The target is a phosphohexomutase from Macrococcus: MRTYISNSFFTVKQLLIEDHYEYTKQQDYTLMSVLSGKGTLTADGQVYTIKKGDHFILTTEDKEIKLQGKLDIIESYV

The starting binder is an antibody Fv: VH: EVQLVESGGGLVQPGGSLRLSCAASGFTLSDYFIHWVRQAPGKGLEWVASIITIVGKTSYADSVKGRFTISADTSKNTAYLQMNSLRAEDTAVYYCARGGLVVIGKPAFEYWGQGTLVTVSS VL: DIQMTQSPSSLSASVGDRVTITCRASQSIYGLLAWYQQKPGKAPKLLIYSFDLLESGVPSRFSGSRSGTDFTLTISSLQPEDFATYYCQQSLLPPYTFGQGTKVEIK

Co-folded model of the target and the binder:
Amino acid sequence: MRTYISNSFFTVKQLLIEDHYEYTKQQDYTLMSVLSGKGTLTADGQVYTIKKGDHFILTTEDKEIKLQGKLDIIESYV
Amino acid sequence: EVQLVESGGGLVQPGGSLRLSCAASGFTLSDYFIHWVRQAPGKGLEWVASIITIVGKTSYADSVKGRFTISADTSKNTAYLQMNSLRAEDTAVYYCARGGLVVIGKPAFEYWGQGTLVTVSS
Amino acid sequence: DIQMTQSPSSLSASVGDRVTITCRASQSIYGLLAWYQQKPGKAPKLLIYSFDLLESGVPSRFSGSRSGTDFTLTISSLQPEDFATYYCQQSLLPPYTFGQGTKVEIK
């Protein structure tokens, strides 16, 4: 995982995943854009297939996050 | 099937106010970003404001901060742009557009309305 | 704010020509760039998102590419319906800024 902070209004992280990555989300929401690859997102016990070009939000109900596959993802939040 | 219809444009004096509406059909407003983009006569596209409808988070271009307010009424499936303290440079066609969000979507403005003209002139 | 600089501002071309339009971001946008086509009196139409993915219904003569913060829209064989103004837009962070546009005119 690489973290890039662009300014005090937004945090931008690049998640470079080779196999899997999991964490507990601390922010109220986060936006994700899949830059490359394909795999799965597990959030709040639900599994979603994701691929390059997908854009979505994780809300307060999505606390435990699991990403599986070879993925390059931009995550942004305030 | 997906449609966005802007309304509420017209002629207004400098310092005046106007509220634009963006009526959505064919999709649930709360599932998406809604954006306002404007285009002054003979000029390019300028992003104005966005709302992440499900969490109520808004963002604005510096040129309109403090004067314009974007909002959404999910019961009417309609987004709004309240424009206060209007200036001549706000004269433009105002488009609303939809971006992808809660439903898997695209990091882009996929659907656009036809626009509504706002003219700010004394 | 992320500035998007398009070049050229305008170009003249003939039907069948290969046309390229360039857009440069003032900082990294990680490939989160969209291209739009706009004809006079009409709303913009999405052509490409995530720098190289074609929107549904867009002809395959349109393509996008990236080198770092430089992005290119290519029309491989220009058609009469392609005479329009083209805009790039970064979709990483608000403000979601557009380039100033490139007008493609018939020669």
């Amino acid at each position: 995982m690489r973290t890039y902070i662009s300014n005090s209004f937004f945090t931008v992280k690049q998640l470079l995943i080779e196999d899997h990555y999991e964490y507990t989300k601390q922010q109220d929401y986060t936006l994700m854009s899949v830059l490359s690859g394909k795999g799965t997102l597990t959030a709040d016990g639900q599994v979603y297939t994701i691929k390059k070009g997908d854009h979505f939000i994780l809300t307060t109900e999505d606390k435990e996050i699991k990403l599986q596959g070879k993925l390059d993802i931009i995550e942004s939040y305030v | 099937e997906v449609q966005l219809v802007e309304s509420g444009g017209g002629l207004v004096q400098p310092g005046g106010s106007l509220r634009l509406s963006c009526a959505a059909s064919g999709f649930t407003l709360s599932d998406y970003f809604i954006h306002w983009v404007r285009q002054a006569p003979g000029k390019g596209l300028e992003w104005v404001a966005s709302i992440i409808t499900i969490v109520g988070k808004t963002s604005y271009a510096d040129s309109v901060k403090g004067r314009f307010t974007i909002s959404a009424d999910t019961s009417k499936n309609t987004a709004y742009l309240q424009m206060n303290s209007l200036r001549a440079e706000d004269t433009a066609v105002y488009y609303c557009a939809r971006g992808g969000l809660v439903v898997i979507g695209k990091p882009a403005f996929e659907y656009w309305g036809q626009g509504t003209l706002v003219t700010v002139s004394s | 704010d992320i500035q998007m600089t398009q070049s050229p501002s305008s170009l003249s071309a003939s039907v069948g020509d290969r046309v390229t339009i360039t857009c440069r971001a003032s900082q990294s946008i990680y490939g989160l760039l969209a291209w739009y086509q706009q004809k006079p009196g009409k709303a913009p139409k999405l052509l490409i998102y995530s720098f190289d993915l074609l929107e549904s219904g867009v002809p395959s003569r349109f393509s996008g590419s990236r080198s770092g913060t430089d992005f290119t829209l290519t029309i491989s064989s220009l058609q009469p319906e392609d005479f329009a103004t083209y805009y790039c837009q970064q979709s990483l962070l608000p403000p979601y800024t557009f380039g100033q546009g490139t007008k493609v005119e018939i020669k």

The site lies mostly on the target's strands. VH meets target Y29, L31, D54, H55 and I57, while VL covers F10, V12, S33, L35, K52, G53 and I74. Binder residues always carry a VH or VL prefix, and numbering is sequential along each chain. All structures and outcomes here are predictions from a model, and none has been checked in the laboratory. Each variant is compared with the parent sequence, the best design up to that point.

Q: VH V55 rests against target Y29 and I57. What does VH V55A do?

A: Predicted affinity is about the same, and the parent sequence stays. Alanine keeps Y29 but loses I57, so that contact seems dispensable.

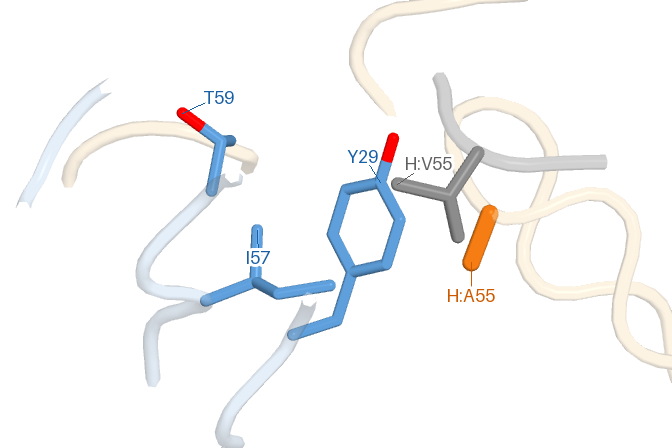
VH V55A near target Y29, I57 and T59, with the old side chain gray, the new one orange and target residues blue. The close-ups each come from a single predicted structure, whose polar contacts are dashed; the text counts only contacts that most of the models share.

Q: VL L32 sits against target S33, L35 and I74. How does VL L32F fare?

A: Predicted affinity falls sharply. The complex cannot be modelled reliably, so crowding by the larger ring is only a possible explanation.

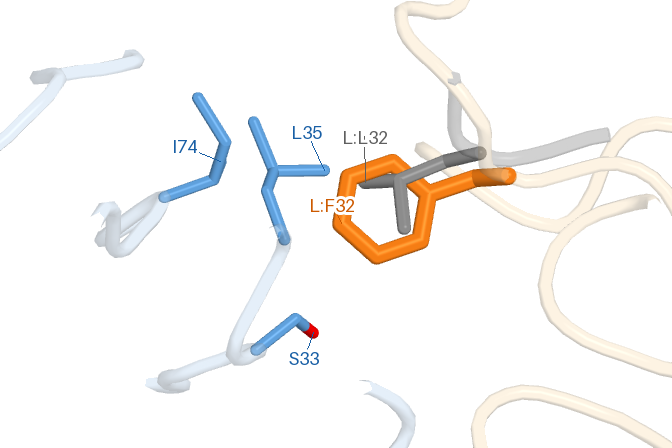
VL L32F with target S33, L35 and I74.

Q: VH G105 forms a backbone hydrogen bond with target H55. What follows from VH G105Q?

A: The replacement is predicted to weaken binding. The bond survives, and the lost contact between VH V55 and target I57 explains little. The loop may need glycine's flexibility.

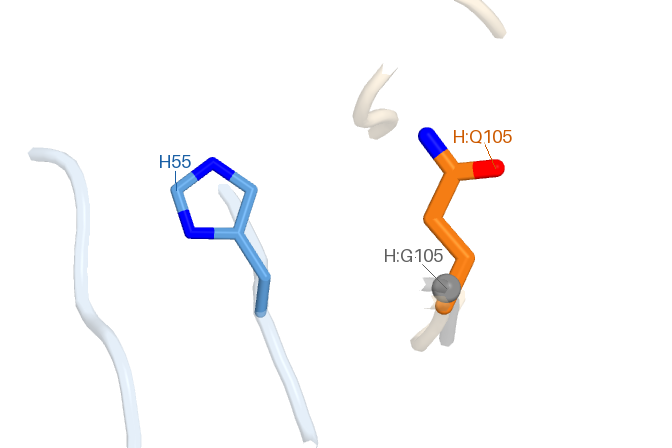
VH G105Q beside target H55.

Q: VL D52 forms a salt bridge with target K52, and VL L93 touches F10 and V12. What happens with VL D52G plus VL L93V?

A: This variant is expected to be a much weaker binder, and no dependable binding geometry emerges. Removing the charge or shortening the hydrophobic side chain could be responsible.

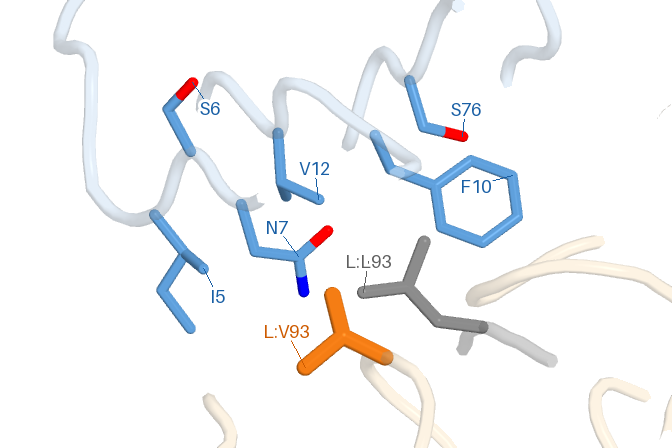
VL L93V with nearby target residues, including F10 and V12.

Q: VH V102, in CDR-H3, only grazes target I57. What is the effect of VH V102R?

A: Predicted affinity rises, and this variant becomes the parent sequence. Arginine also makes little contact, but neighboring VH L101 gains a backbone hydrogen bond with I57. The benefit may therefore come from how the loop settles against the target strand.

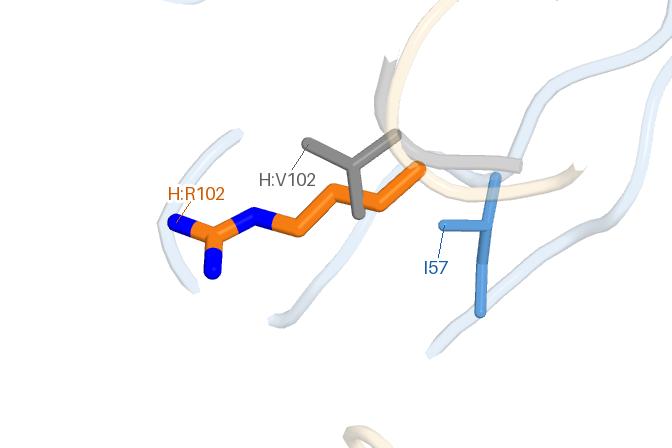
VH V102R near target I57.

Q: VL L32 contacts target S33, L35 and I74, and VL L93 contacts F10 and V12. How do VL L32F and VL L93F behave together?

A: The pair is computed to be strongly unfavorable. Both rings keep the leucines' partners, and VH K57 gains contact with Y29, so the contacts do not explain the decline.

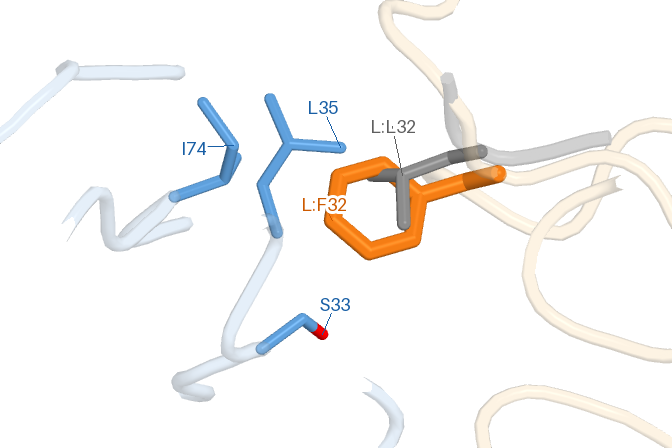
VL L32F from this pair, with target S33, L35 and I74.

Q: What does VL L32F do alone in the current parent sequence, where the leucine meets target S33, L35 and I74?

A: It is expected to reduce affinity greatly, enough to account for the previous result. The ring loses L35, and VH I54 loses I57. A rigid aromatic group probably fits this spot less well than leucine.

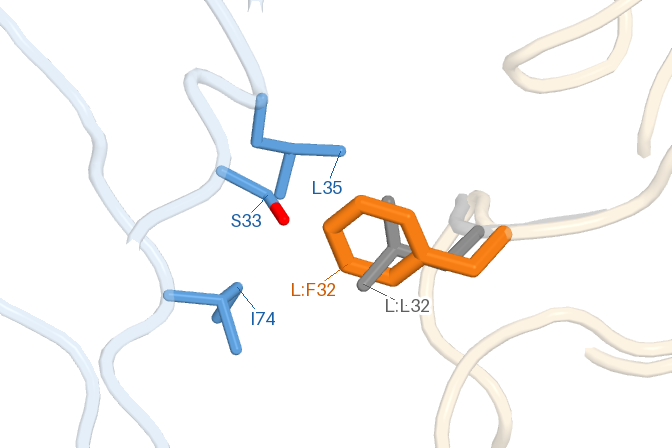
VL L32F against target S33, L35 and I74.

Q: VH I52 lies against target Y29, while VH A108 has no lasting contact. What comes of VH I52L with VH A108N?

A: Predicted affinity falls. VH L52 touches Y29 and I57, and VH N108 finds no stable partner. Target I57 also gains VH F33 but loses its packing with VH I54 and VH L101, while VH K57 reaches Y29 and VH V103 reaches Y48. The rearrangement around I57 may be costly, but neither replacement can be singled out.

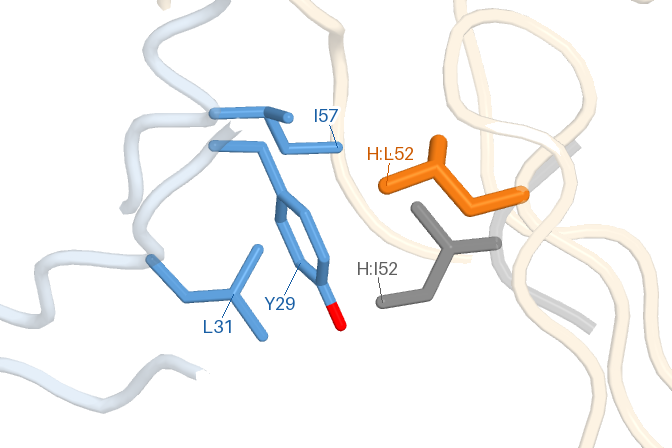
VH I52L with target Y29, L31 and I57.

Q: VH K106 brushes target G53 and H55, and VL P94 rests on F10. How does VH K106T with VL P94F compare?

A: The combination is predicted to weaken binding. Threonine keeps the faint contacts, while VL F94 retains F10 and adds a backbone hydrogen bond to N7. VH I54 loses I57. Giving up proline's rigidity or lysine's charge might outweigh the new bond.

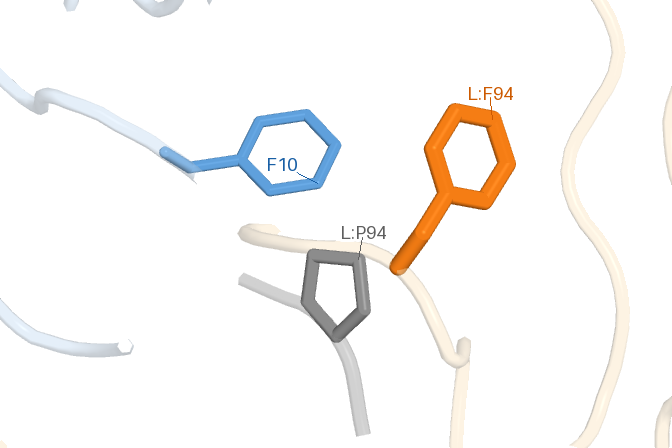
VL P94F beside target F10.

Q: VH V55 now leans on target Y29 alone. What does VH V55A do in this setting?

A: Predicted affinity hardly moves, and valine is retained. Alanine still meets Y29, VH I52 shifts from Y29 to V78, and VH I54 loses I57. This edge of the interface appears to tolerate some movement.

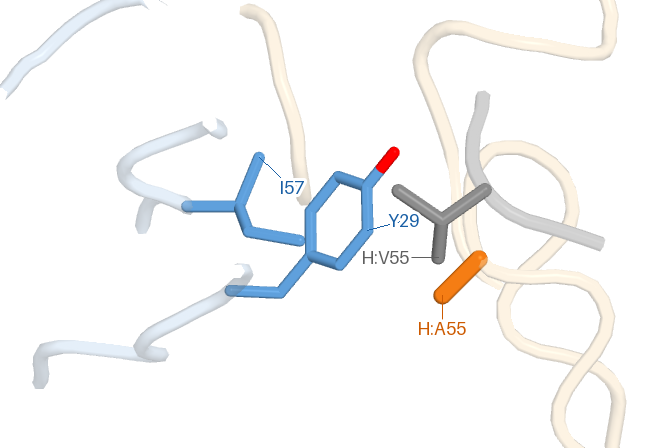
VH V55A with target Y29 and I57.

Q: VH A108 lacks a stable partner, and VL Y30 lies on target L35 and I74. What results from VH A108N with VL Y30F?

A: The pair is expected to enhance affinity, and both replacements enter the parent sequence. VL F30 keeps L35 and I74 and adds Y4, while VH N108 lightly touches H55. Dropping the hydroxyl plausibly suits this hydrophobic patch, though either replacement could supply the gain.

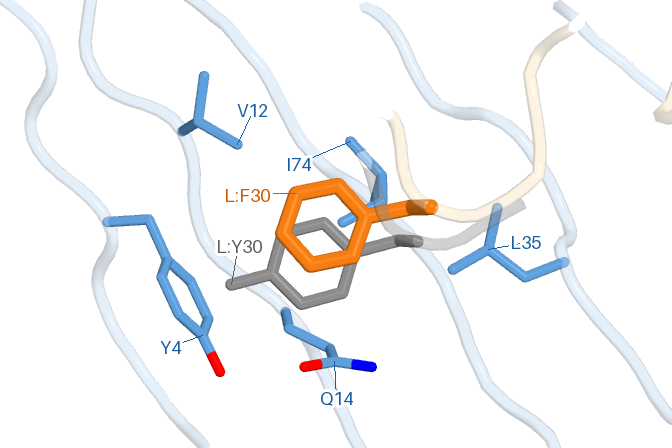
VL Y30F among target Y4, V12, Q14, L35 and I74.

Q: VH I52 still contacts target Y29. How does VH I52L fare by itself?

A: It is computed to be unfavorable. Leucine trades Y29 for I57, VH F33 also reaches I57, and VH R102 forms a salt bridge with E61. Both variants with this leucine draw it toward I57, suggesting that isoleucine's branching positions CDR-H2 better.

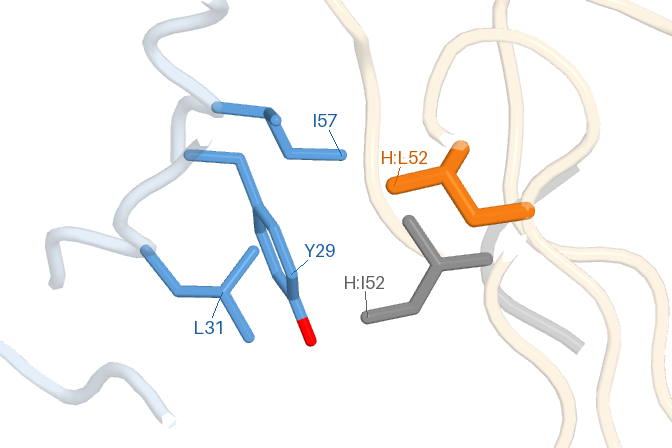
VH I52L near target Y29, L31 and I57.

Q: VL S91 makes no persistent contact, and VL L93 meets target F10 and V12. What about VL S91E with VL L93F?

A: This variant is expected to be a weaker binder. Glutamate finds no partner, and phenylalanine keeps F10 and V12. VH I52 gains I57 and VL L32 gains I74, so the contacts leave the cause unclear.

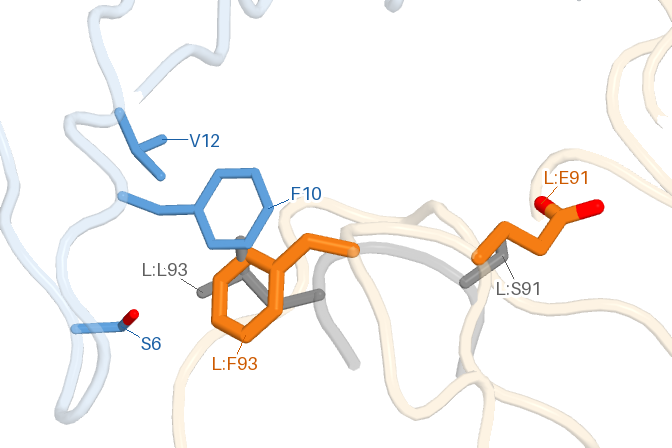
VL L93F and VL S91E with target S6, F10 and V12.

Q: VH F33 sits on target L31 and H55, and VH K106 skims H55. What do VH F33Y and VH K106A do together?

A: Predicted affinity is essentially unchanged, so neither is kept. Tyrosine stays against H55 and hydrogen bonds to it but loses L31, while alanine grazes G53. The polar gain may simply offset the lost packing.

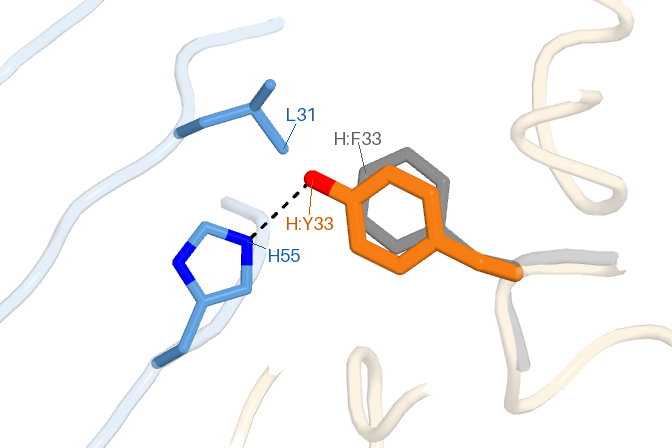
VH F33Y with target L31 and H55.

Q: VH L101 holds target I57 through packing and a backbone hydrogen bond, and VL L32 touches S33 and L35. What follows from VH L101I with VL L32F?

A: Predicted affinity falls steeply. VH I101 contacts H55 and I57 without the bond, and VL F32 exchanges L35 for I74. The result matches the other VL L32F variants, though the missing bond may contribute.

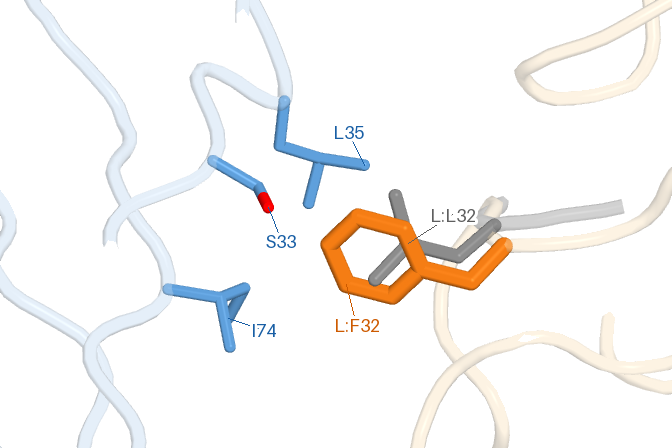
VL L32F beside target S33, L35 and I74.

Q: VL S91 has no regular partner on the target. What does VL S91E do alone?

A: It is predicted to weaken binding. Glutamate remains unpaired, although VH I104 gains I50 and VL L32 gains I74. A larger, charged side chain may disturb CDR-L3, which could also explain the result of its pairing with VL L93F.

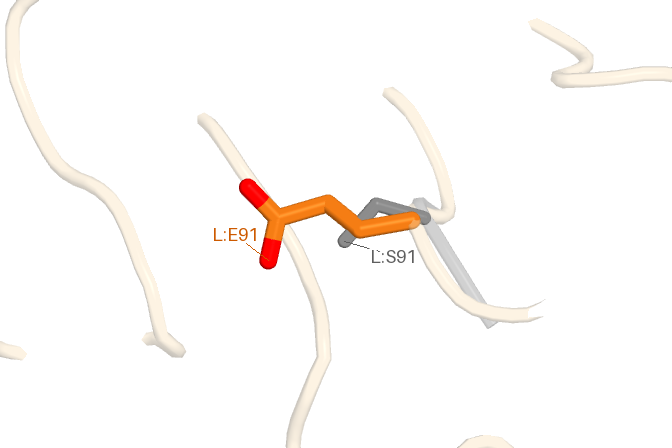
VL S91E, with no target residue near enough to draw.

Q: VH L101 lies against target I57 and bonds to its backbone. How does VH L101I fare alone?

A: It is expected to reduce affinity. Isoleucine still touches I57, but the hydrogen bond disappears. Branching closer to the main chain probably hinders the backbone pairing.

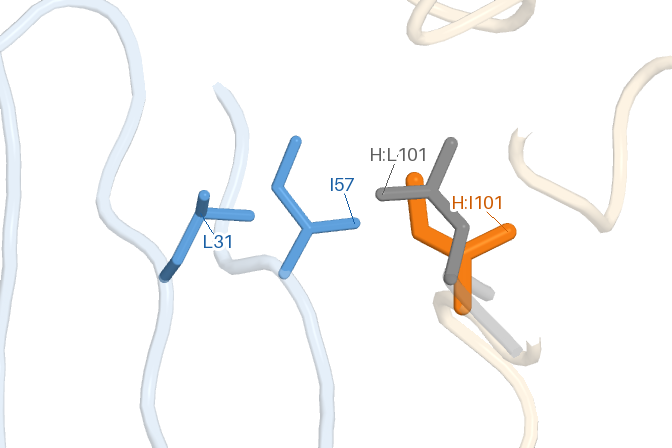
VH L101I with target L31 and I57.

The best design overall carries VH V102R, VH A108N and VL Y30F: VH: EVQLVESGGGLVQPGGSLRLSCAASGFTLSDYFIHWVRQAPGKGLEWVASIITIVGKTSYADSVKGRFTISADTSKNTAYLQMNSLRAEDTAVYYCARGGLRVIGKPNFEYWGQGTLVTVSS VL: DIQMTQSPSSLSASVGDRVTITCRASQSIFGLLAWYQQKPGKAPKLLIYSFDLLESGVPSRFSGSRSGTDFTLTISSLQPEDFATYYCQQSLLPPYTFGQGTKVEIK

It is expected to be a much stronger binder than the starting design, with moderate confidence in its modelled interface.

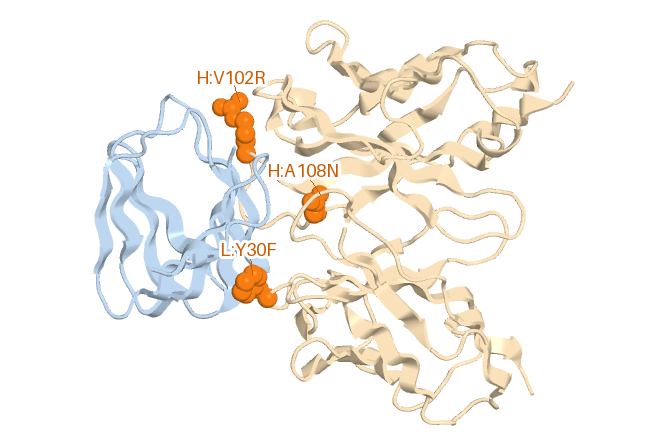
The final complex, with the target pale blue, the binder pale orange and the replaced side chains as orange spheres.

For this target, the predictions favor closely fitted hydrophobic side chains supported by a few polar links. In VH, they favor leucine at 101 for backbone pairing with target I57, arginine beside it at 102, glycine at 105, and isoleucine at 52 against Y29. VH F33 covers L31 and H55, VH I54 meets I57, and VH I104 spans Y48, D54 and F56. VH position 55 accepts valine or alanine.

In VL, they favor phenylalanine at 30 against target Y4, L35 and I74, at least alongside VH N108, and leucine at 32 against S33 and L35. The salt bridge from VL D52 to K52 and the contacts of VL L93 and VL P94 with F10 seem worth keeping, although these residues are only replaced in pairs.

The clearest thing to avoid is phenylalanine at VL 32, followed by glutamate at VL 91, glutamine at VH 105, and swaps between leucine and isoleucine at VH 52 or VH 101. On this surface, side-chain shape appears to matter more to predicted affinity than added contacts.